Scientist: The target is CDP-alcohol phosphatidyltransferase from Eggerthellales.

Target sequence: MGRQSDEALKLADIDELIHYLMQNHSAYMQWSEVTYYLTDANDIYWRAQNTNELNEKGHFVDCSELIASIREFVDLPFMEGNRSIRDVFDEATFYASVKIDGQGTPVPVI

Starting minibinder: MFERLLRLLRRHPRLEPDEEDVRRHRERLRRRFPPDLQGARILEVEAYRIDDDIEYLFIYEKIDDDGNTIIFAILYDPDDGGAHLFERPQ

Predicted starting complex, target first:
Amino acid sequence: MGRQSDEALKLADIDELIHYLMQNHSAYMQWSEVTYYLTDANDIYWRAQNTNELNEKGHFVDCSELIASIREFVDLPFMEGNRSIRDVFDEATFYASVKIDGQGTPVPVI
Amino acid sequence: MFERLLRLLRRHPRLEPDEEDVRRHRERLRRRFPPDLQGARILEVEAYRIDDDIEYLFIYEKIDDDGNTIIFAILYDPDDGGAHLFERPQ
Repeated sequence: MGRQSDEALKLADIDELIHYLMQNHSAYMQWSEVTYYLTDANDIYWRAQNTNELNEKGHFVDCSELIASIREFVDLPFMEGNRSIRDVFDEATFYASVKIDGQGTPVPVI
Repeated sequence: MFERLLRLLRRHPRLEPDEEDVRRHRERLRRRFPPDLQGARILEVEAYRIDDDIEYLFIYEKIDDDGNTIIFAILYDPDDGGAHLFERPQ
């Protein structure tokens, strides 16, 4: 198991992000001083959550609707300026959600 | 985050988790976090009633390649399948 650290994922394009999410079920995306948790729900839907806040159940607060198609999900405009993941992809930094190999805490964690 | 989450959950009634439910949720989580759970063992399963729902906290231990002990937890909501993993700081 390699070292998980502050290193960003190396994703060449949006299709690599989609593949990564289908394979790993989640990722952190940092854009505009906010870290989002991009994750599936019940293997059926995708959603984005704002990691700045926990809801009453201890989960990150949803900031997008649930959407079944990952290709529609990356085009869902849930961020400031009516921006989608695709719109901010070149500005954003992506991180593995967690790998337990000497690191468990995703970077950046609020 | 680990301590903040624990403080939040502990404000709620703790339940004795049903063994069959725990087994099903563990199997679901093994499919959701396969690299993280490989070689991990459960230290504790906690369940909390929050409103009309039950939230599960699974606490794991894993030994990394350097021989260090890693403690991490997975918070799991069986209603929507929401799950996130967080590690206890050293």

All structures and binding changes here are computed predictions, not measurements.

Would R4D+L9I in the binder count as affinity-maturing?

Colleague: No, predicted affinity stays flat, so the start remains the working design. In the binder's first helix, Asp4 gives up arginine's glancing contact with target Leu54, while Ile9, like leucine, only grazes target Lys57.

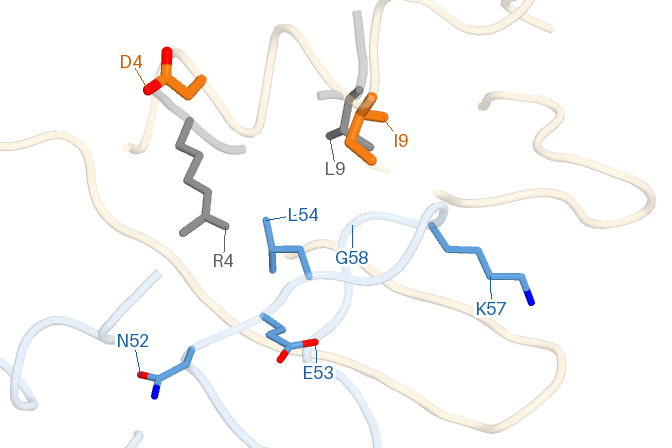
R4D+L9I near target Leu54 and Lys57, with old side chains gray, new ones orange and target residues blue. Dashes in these pictures mark polar contacts in a single prediction; the description keeps to bonds found in a majority of the models.

Scientist: Is binding lower or higher after R28Y+E55D+G82N+H84N?

Colleague: Higher, as modelled, and this becomes the working design. On the binder's fourth strand, Asn82 hydrogen-bonds to target Arg47 and Gln49, where glycine offered no side chain. Asn84 keeps histidine's contact with target Phe60 and adds hydrogen bonds to its backbone, Gln49 and His59. Binder Tyr28 engages target Asn42, and Asp55 retains the bond to target His59. Small amides seem to suit this polar patch, though no substitution is tested alone.

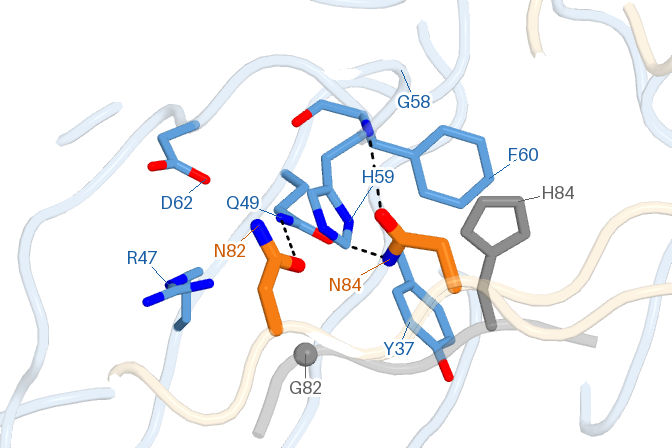
H84N and G82N with target Arg47, Gln49, His59 and Phe60.

Scientist: Might the L5F+R31W+A83S+E87Y mutant bind more poorly?

Colleague: No, predicted binding is similar, and it isn't kept. Binder Tyr87 leaves target Met1 for the Ser97 loop, but binder Arg32 loses its hydrogen bonds to target Tyr37 and Thr39, perhaps offsetting that. The other substitutions find no new partners.

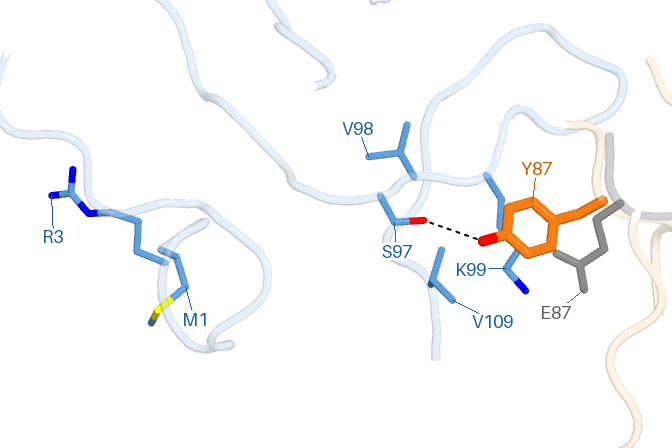
E87Y with target Ser97, Val98 and Lys99.

Scientist: How would you rate I50M+F86A?

Colleague: Very harmful, the predictions say. Met50 lies against target Lys57 as isoleucine did, but Ala86, on the fourth strand, lacks the ring that rested on target Leu54 and Phe60. The binder shifts and its first helix loses contacts too, suggesting that the ring supports a shared hydrophobic patch.

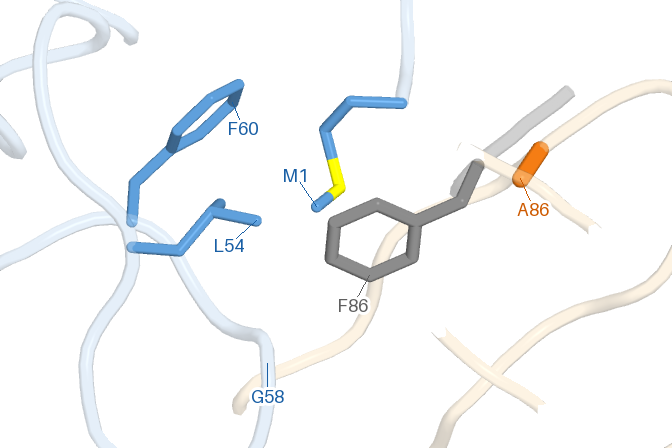
F86A with target Leu54 and Phe60.

Scientist: Would R32W+I70M+D80Y+N82H mature affinity?

Colleague: No, predicted affinity erodes severely. The mutant removes the side chains that salt-bridged binder Arg32 to target Asp40 and binder Asp80 to target Arg47, along with the Asn82 amide. Those losses may matter, but the binder cannot be placed reliably, so its new contacts are unknown.

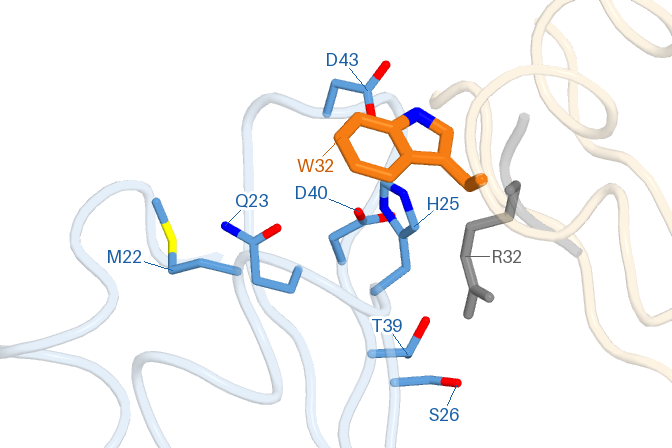
R32W laid onto the working design's pose, near target His25, Thr39 and Asp40.

Scientist: Where does Y28R+R32M+L85Q leave binding, lower or higher?

Colleague: Lower, by prediction. In the binder's second helix, neutral Met32 loses arginine's salt bridge to target Asp40 and hydrogen bonds to Tyr37 and Thr39. In the shifted complex, Arg28 still bonds to target Asn42 and Gln85 reaches target Arg3 and Ser97, apparently without compensating.

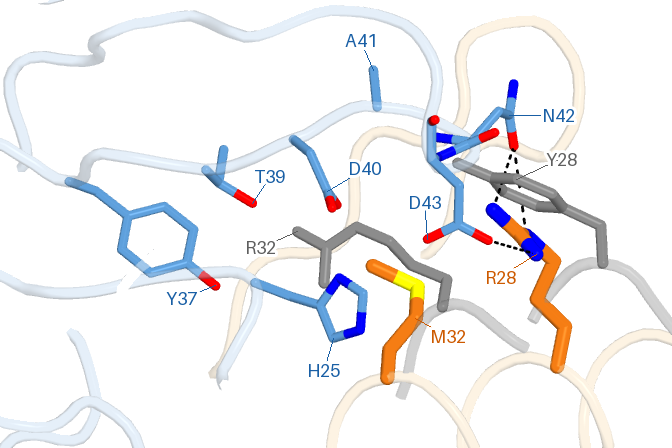
R32M and Y28R with target Thr39, Asp40 and Asn42.

Scientist: Should I expect poorer binding from R4L+Y28E+D36E?

Colleague: No, similar binding is expected, and the working design stands. Leu4 covers target Leu54 as arginine did. Glu28 lets go of target Asn42, and Glu36, in a loop, loses a bond to the backbone of target Arg3, so those contacts look dispensable.

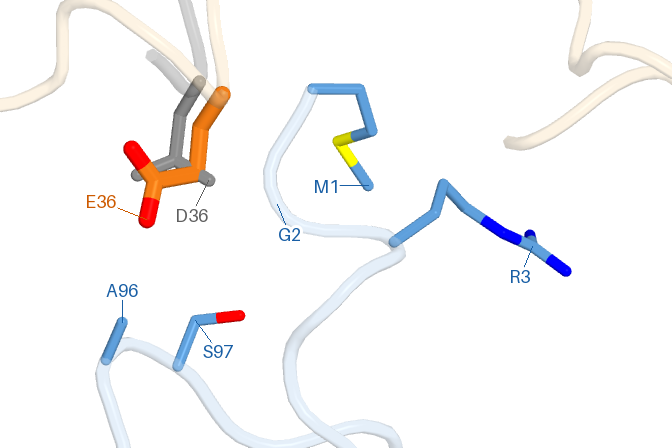
D36E with target Arg3, Ala96 and Ser97.

Scientist: What is your rating of D77Y+N82R?

Colleague: Most likely very harmful to predicted binding. Binder Arg82 gains a salt bridge to target Asp62, but forfeits asparagine's hydrogen bonds and puts a positive charge beside target Arg47, which plausibly repels it. Binder position 77 only skims target His59 either way.

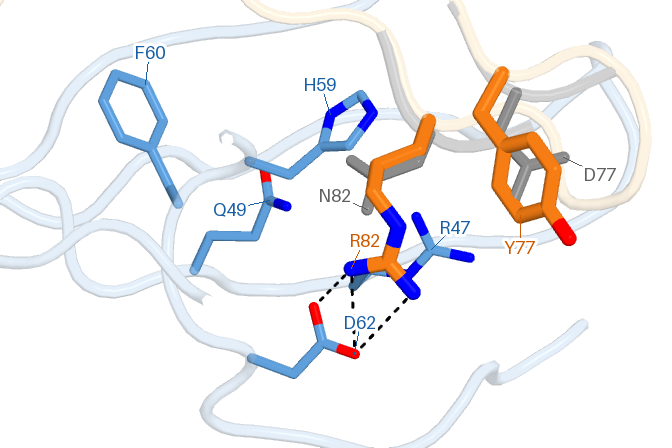
N82R and D77Y with target Arg47, His59 and Asp62.

Scientist: Is R4S+I70V+A83V+N84T an affinity-maturing change?

Colleague: No, it erodes computed affinity. Thr84 keeps the hydrogen bond to target His59 but not those to Gln49 and the Phe60 backbone; a hydroxyl probably cannot bridge as an amide does. Ser4 also loses target Leu54, so the cost may be shared, despite a backbone bond from Val83 to target Tyr37.

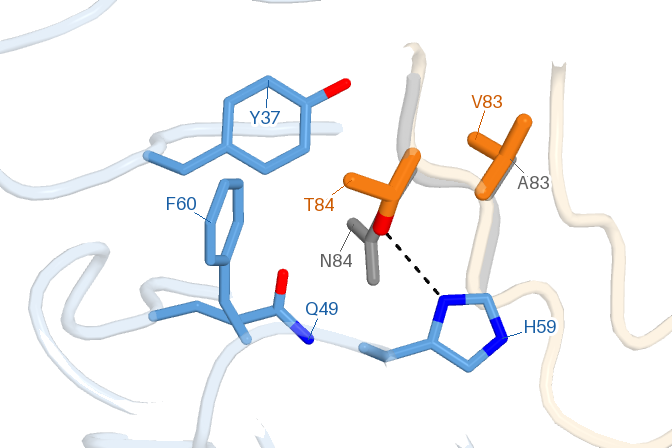
N84T and A83V with target Tyr37, Gln49, His59 and Phe60.

Scientist: Is binding lower or higher with R32A+E87K?

Colleague: Lower, in the model. Lys87 gains a hydrogen bond to the backbone of target Val98, but Ala32 can make none of arginine's bonds to target Tyr37, Thr39 and Asp40. As with methionine, the missing positive charge is a likely cause.

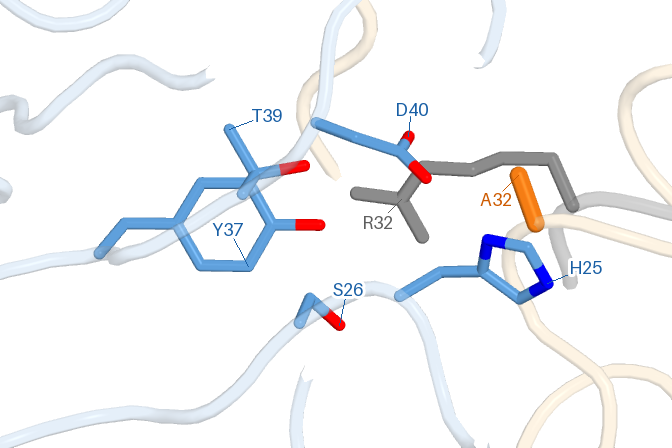
R32A with target Tyr37, Thr39 and Asp40.

Scientist: Might L75M+Y76F+F86N weaken binding?

Colleague: Yes, far poorer binding is expected. Met75 preserves contact with target Gly58 and His59, while Phe76 loses tyrosine's hydrogen bond to target Asn42. Polar Asn86 abandons target Leu54 and Phe60, and the first helix loses contacts again. That echoes the alanine mutant, pointing to binder Phe86 as an anchor.

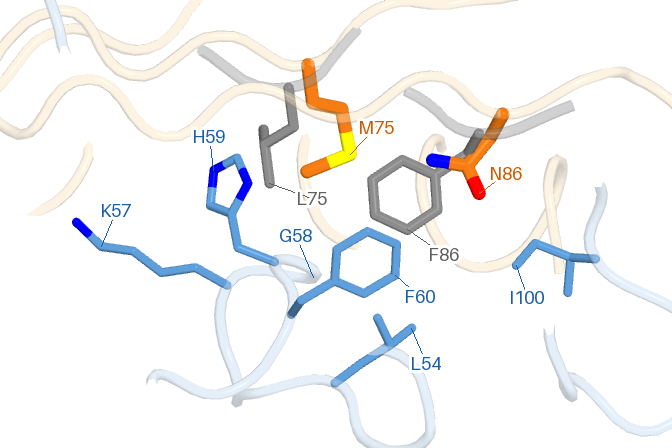
L75M and F86N with target Leu54, Gly58, His59 and Phe60.

Scientist: How does R4T+L9Y+I70P+N84F rate?

Colleague: Strongly harmful, as computed. Phe84 still touches target Phe60 but cannot supply asparagine's hydrogen bonds. Thr4 loses target Leu54, and Pro70 loses target Met1 and may distort the binder's third strand. A new bond from Tyr9 to the backbone of target Lys57 doesn't rescue the mutant.

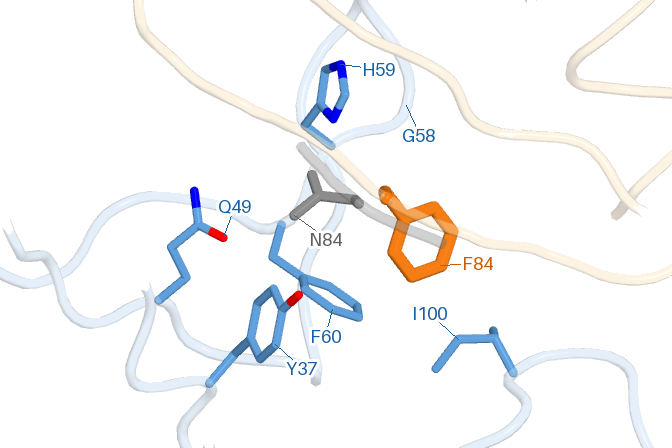
N84F with target Gln49, His59 and Phe60.

Scientist: Would you call L8I+R32K affinity-maturing?

Colleague: Yes, predicted affinity improves, and both substitutions enter the working design. Lys32 keeps the salt bridge to target Asp40 and the bond to Thr39, and adds a bond to the Asp40 backbone. Arginine's contacts with target His25 and Tyr37 go, so charge may be what counts. Ile8 adds target Lys57 to leucine's contacts; either substitution could explain the gain.

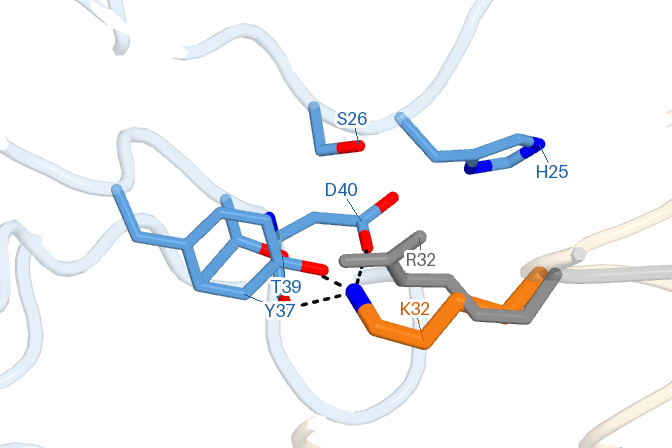
R32K with target Tyr37, Thr39 and Asp40.

Scientist: Does binding come out lower or higher after A47L+D65E+E87I?

Colleague: Higher, by prediction, making this the working design. Binder Glu87 had no stable partner, whereas Ile87 nestles against target Ser97, Val98 and Pro108, a largely nonpolar surface. Leu47 and Glu65 make no lasting target contact, so Ile87 is the likeliest contributor, though indirect effects remain possible. The binder also shifts, its Lys32 gaining a salt bridge to target Asp43.

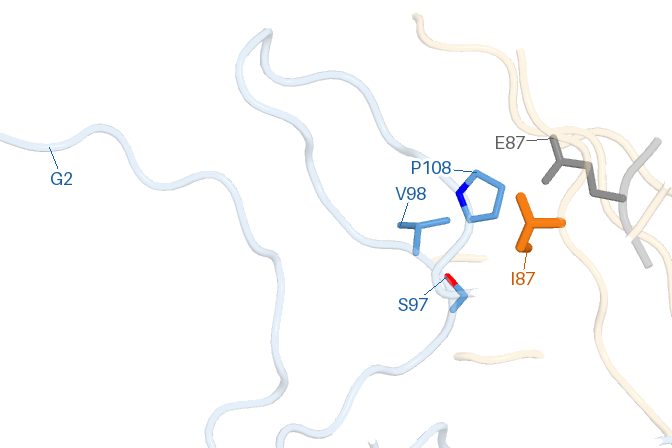
E87I with target Ser97, Val98 and Pro108.

Scientist: Might the L9P+D36S+L75V+L85R mutant bind less well?

Colleague: Yes, much poorer binding is expected, with no trustworthy arrangement of the complex to explain it. Beforehand, binder Leu75 lay against target Gly58 and His59, and Leu85 against target Tyr28, Tyr37 and Ser97. Shortening one and charging the other could spoil that fit, while Pro9 could break the first helix.

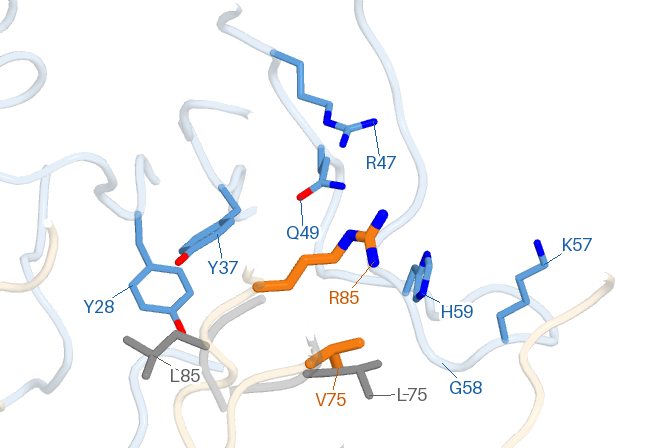
L85R and L75V laid onto the working design's pose, near target Tyr28, Tyr37, Gly58 and His59.

Scientist: How would you rate L5V+K32E+D36V?

Colleague: Harmful, most likely, going by the predictions. Glu32 hydrogen-bonds to target Thr39 but brings a negative charge beside Asp40 and Asp43, presumably turning attraction into repulsion. As the binder shifts, Val5 only brushes target Gly58, and Val36 trades a bond to target Ser97 for contact with Val98 and Pro106.

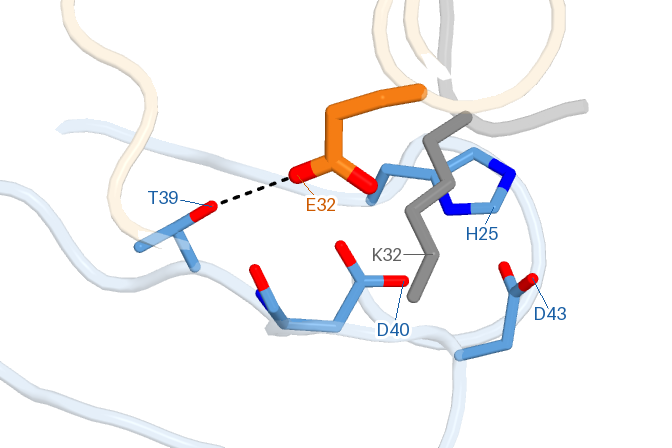
K32E with target Thr39, Asp40 and Asp43.

Scientist: Would M1Y+R4I+L5T mature affinity?

Colleague: No, modelled affinity falls sharply. Binder Tyr1 hydrogen-bonds to the target backbone from Thr51 to Glu53, and Thr5 to that of Gly58. Yet the binder moves, Ile4 scarcely reaches target Leu54, and Ile8 loses target Leu54 and Gly58. The added bonds seem a poor exchange for the helix's packing.

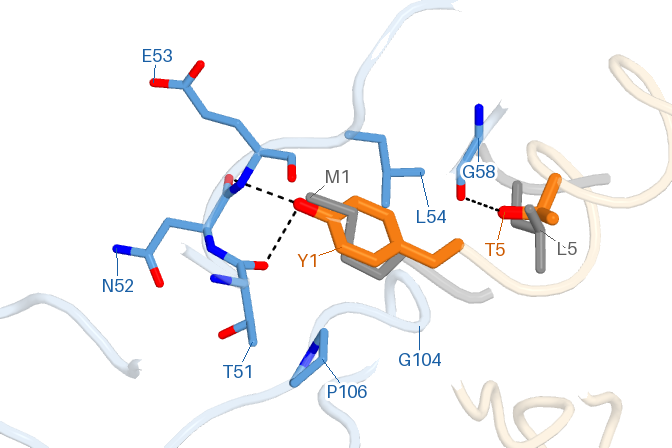
M1Y and L5T with target Thr51, Asn52, Glu53, Leu54 and Gly58.

Scientist: Which design is best overall?

Colleague: The one carrying L8I+R28Y+R32K+A47L+E55D+D65E+G82N+H84N+E87I. It is predicted to bind far better than the start, with a confidently modelled interface.

Final sequence: MFERLLRILRRHPRLEPDEEDVRRHREYLRRKFPPDLQGARILEVELYRIDDDIDYLFIYEKIDEDGNTIIFAILYDPDDGNANLFIRPQ

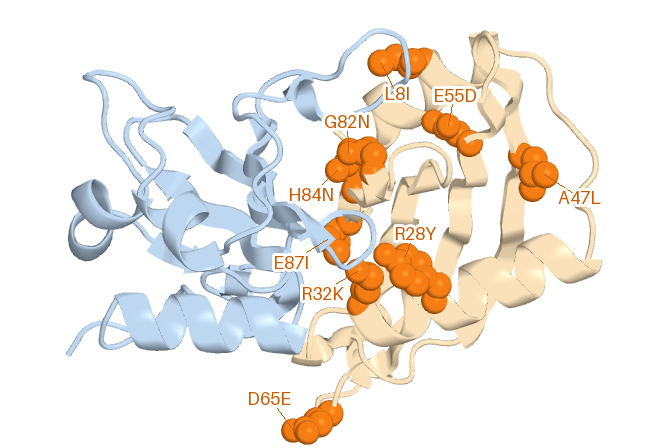
The whole final complex, with the target pale blue, the binder pale orange and side chains that differ from the start as orange spheres.

Scientist: What does this target want from a binder?

Colleague: The predictions favor a fourth strand that runs from polar to hydrophobic, although each position's role is inferred from grouped substitutions. Binder Asn82 and Asn84 supply compact amides for target Gln49, His59 and the Phe60 backbone. Binder Leu85 then meets target Tyr28 and Tyr37, Phe86 covers target Leu54 and Phe60, and Ile87 meets target Val98 and Pro108.

They also favor a positive side chain at binder position 32, lysine in the best design, facing target Asp40 and Asp43. Nonpolar side chains at binder positions 1, 5, 8 and 75 suit the target loop from Leu54 to His59.

They disfavor neutral or acidic residues at binder position 32, arginine at 82, and losing the amide at 84 or the ring at 86. Prolines within the binder's helices or strands also look risky, as do extra hydrogen bonds that come at the expense of packing around target Leu54.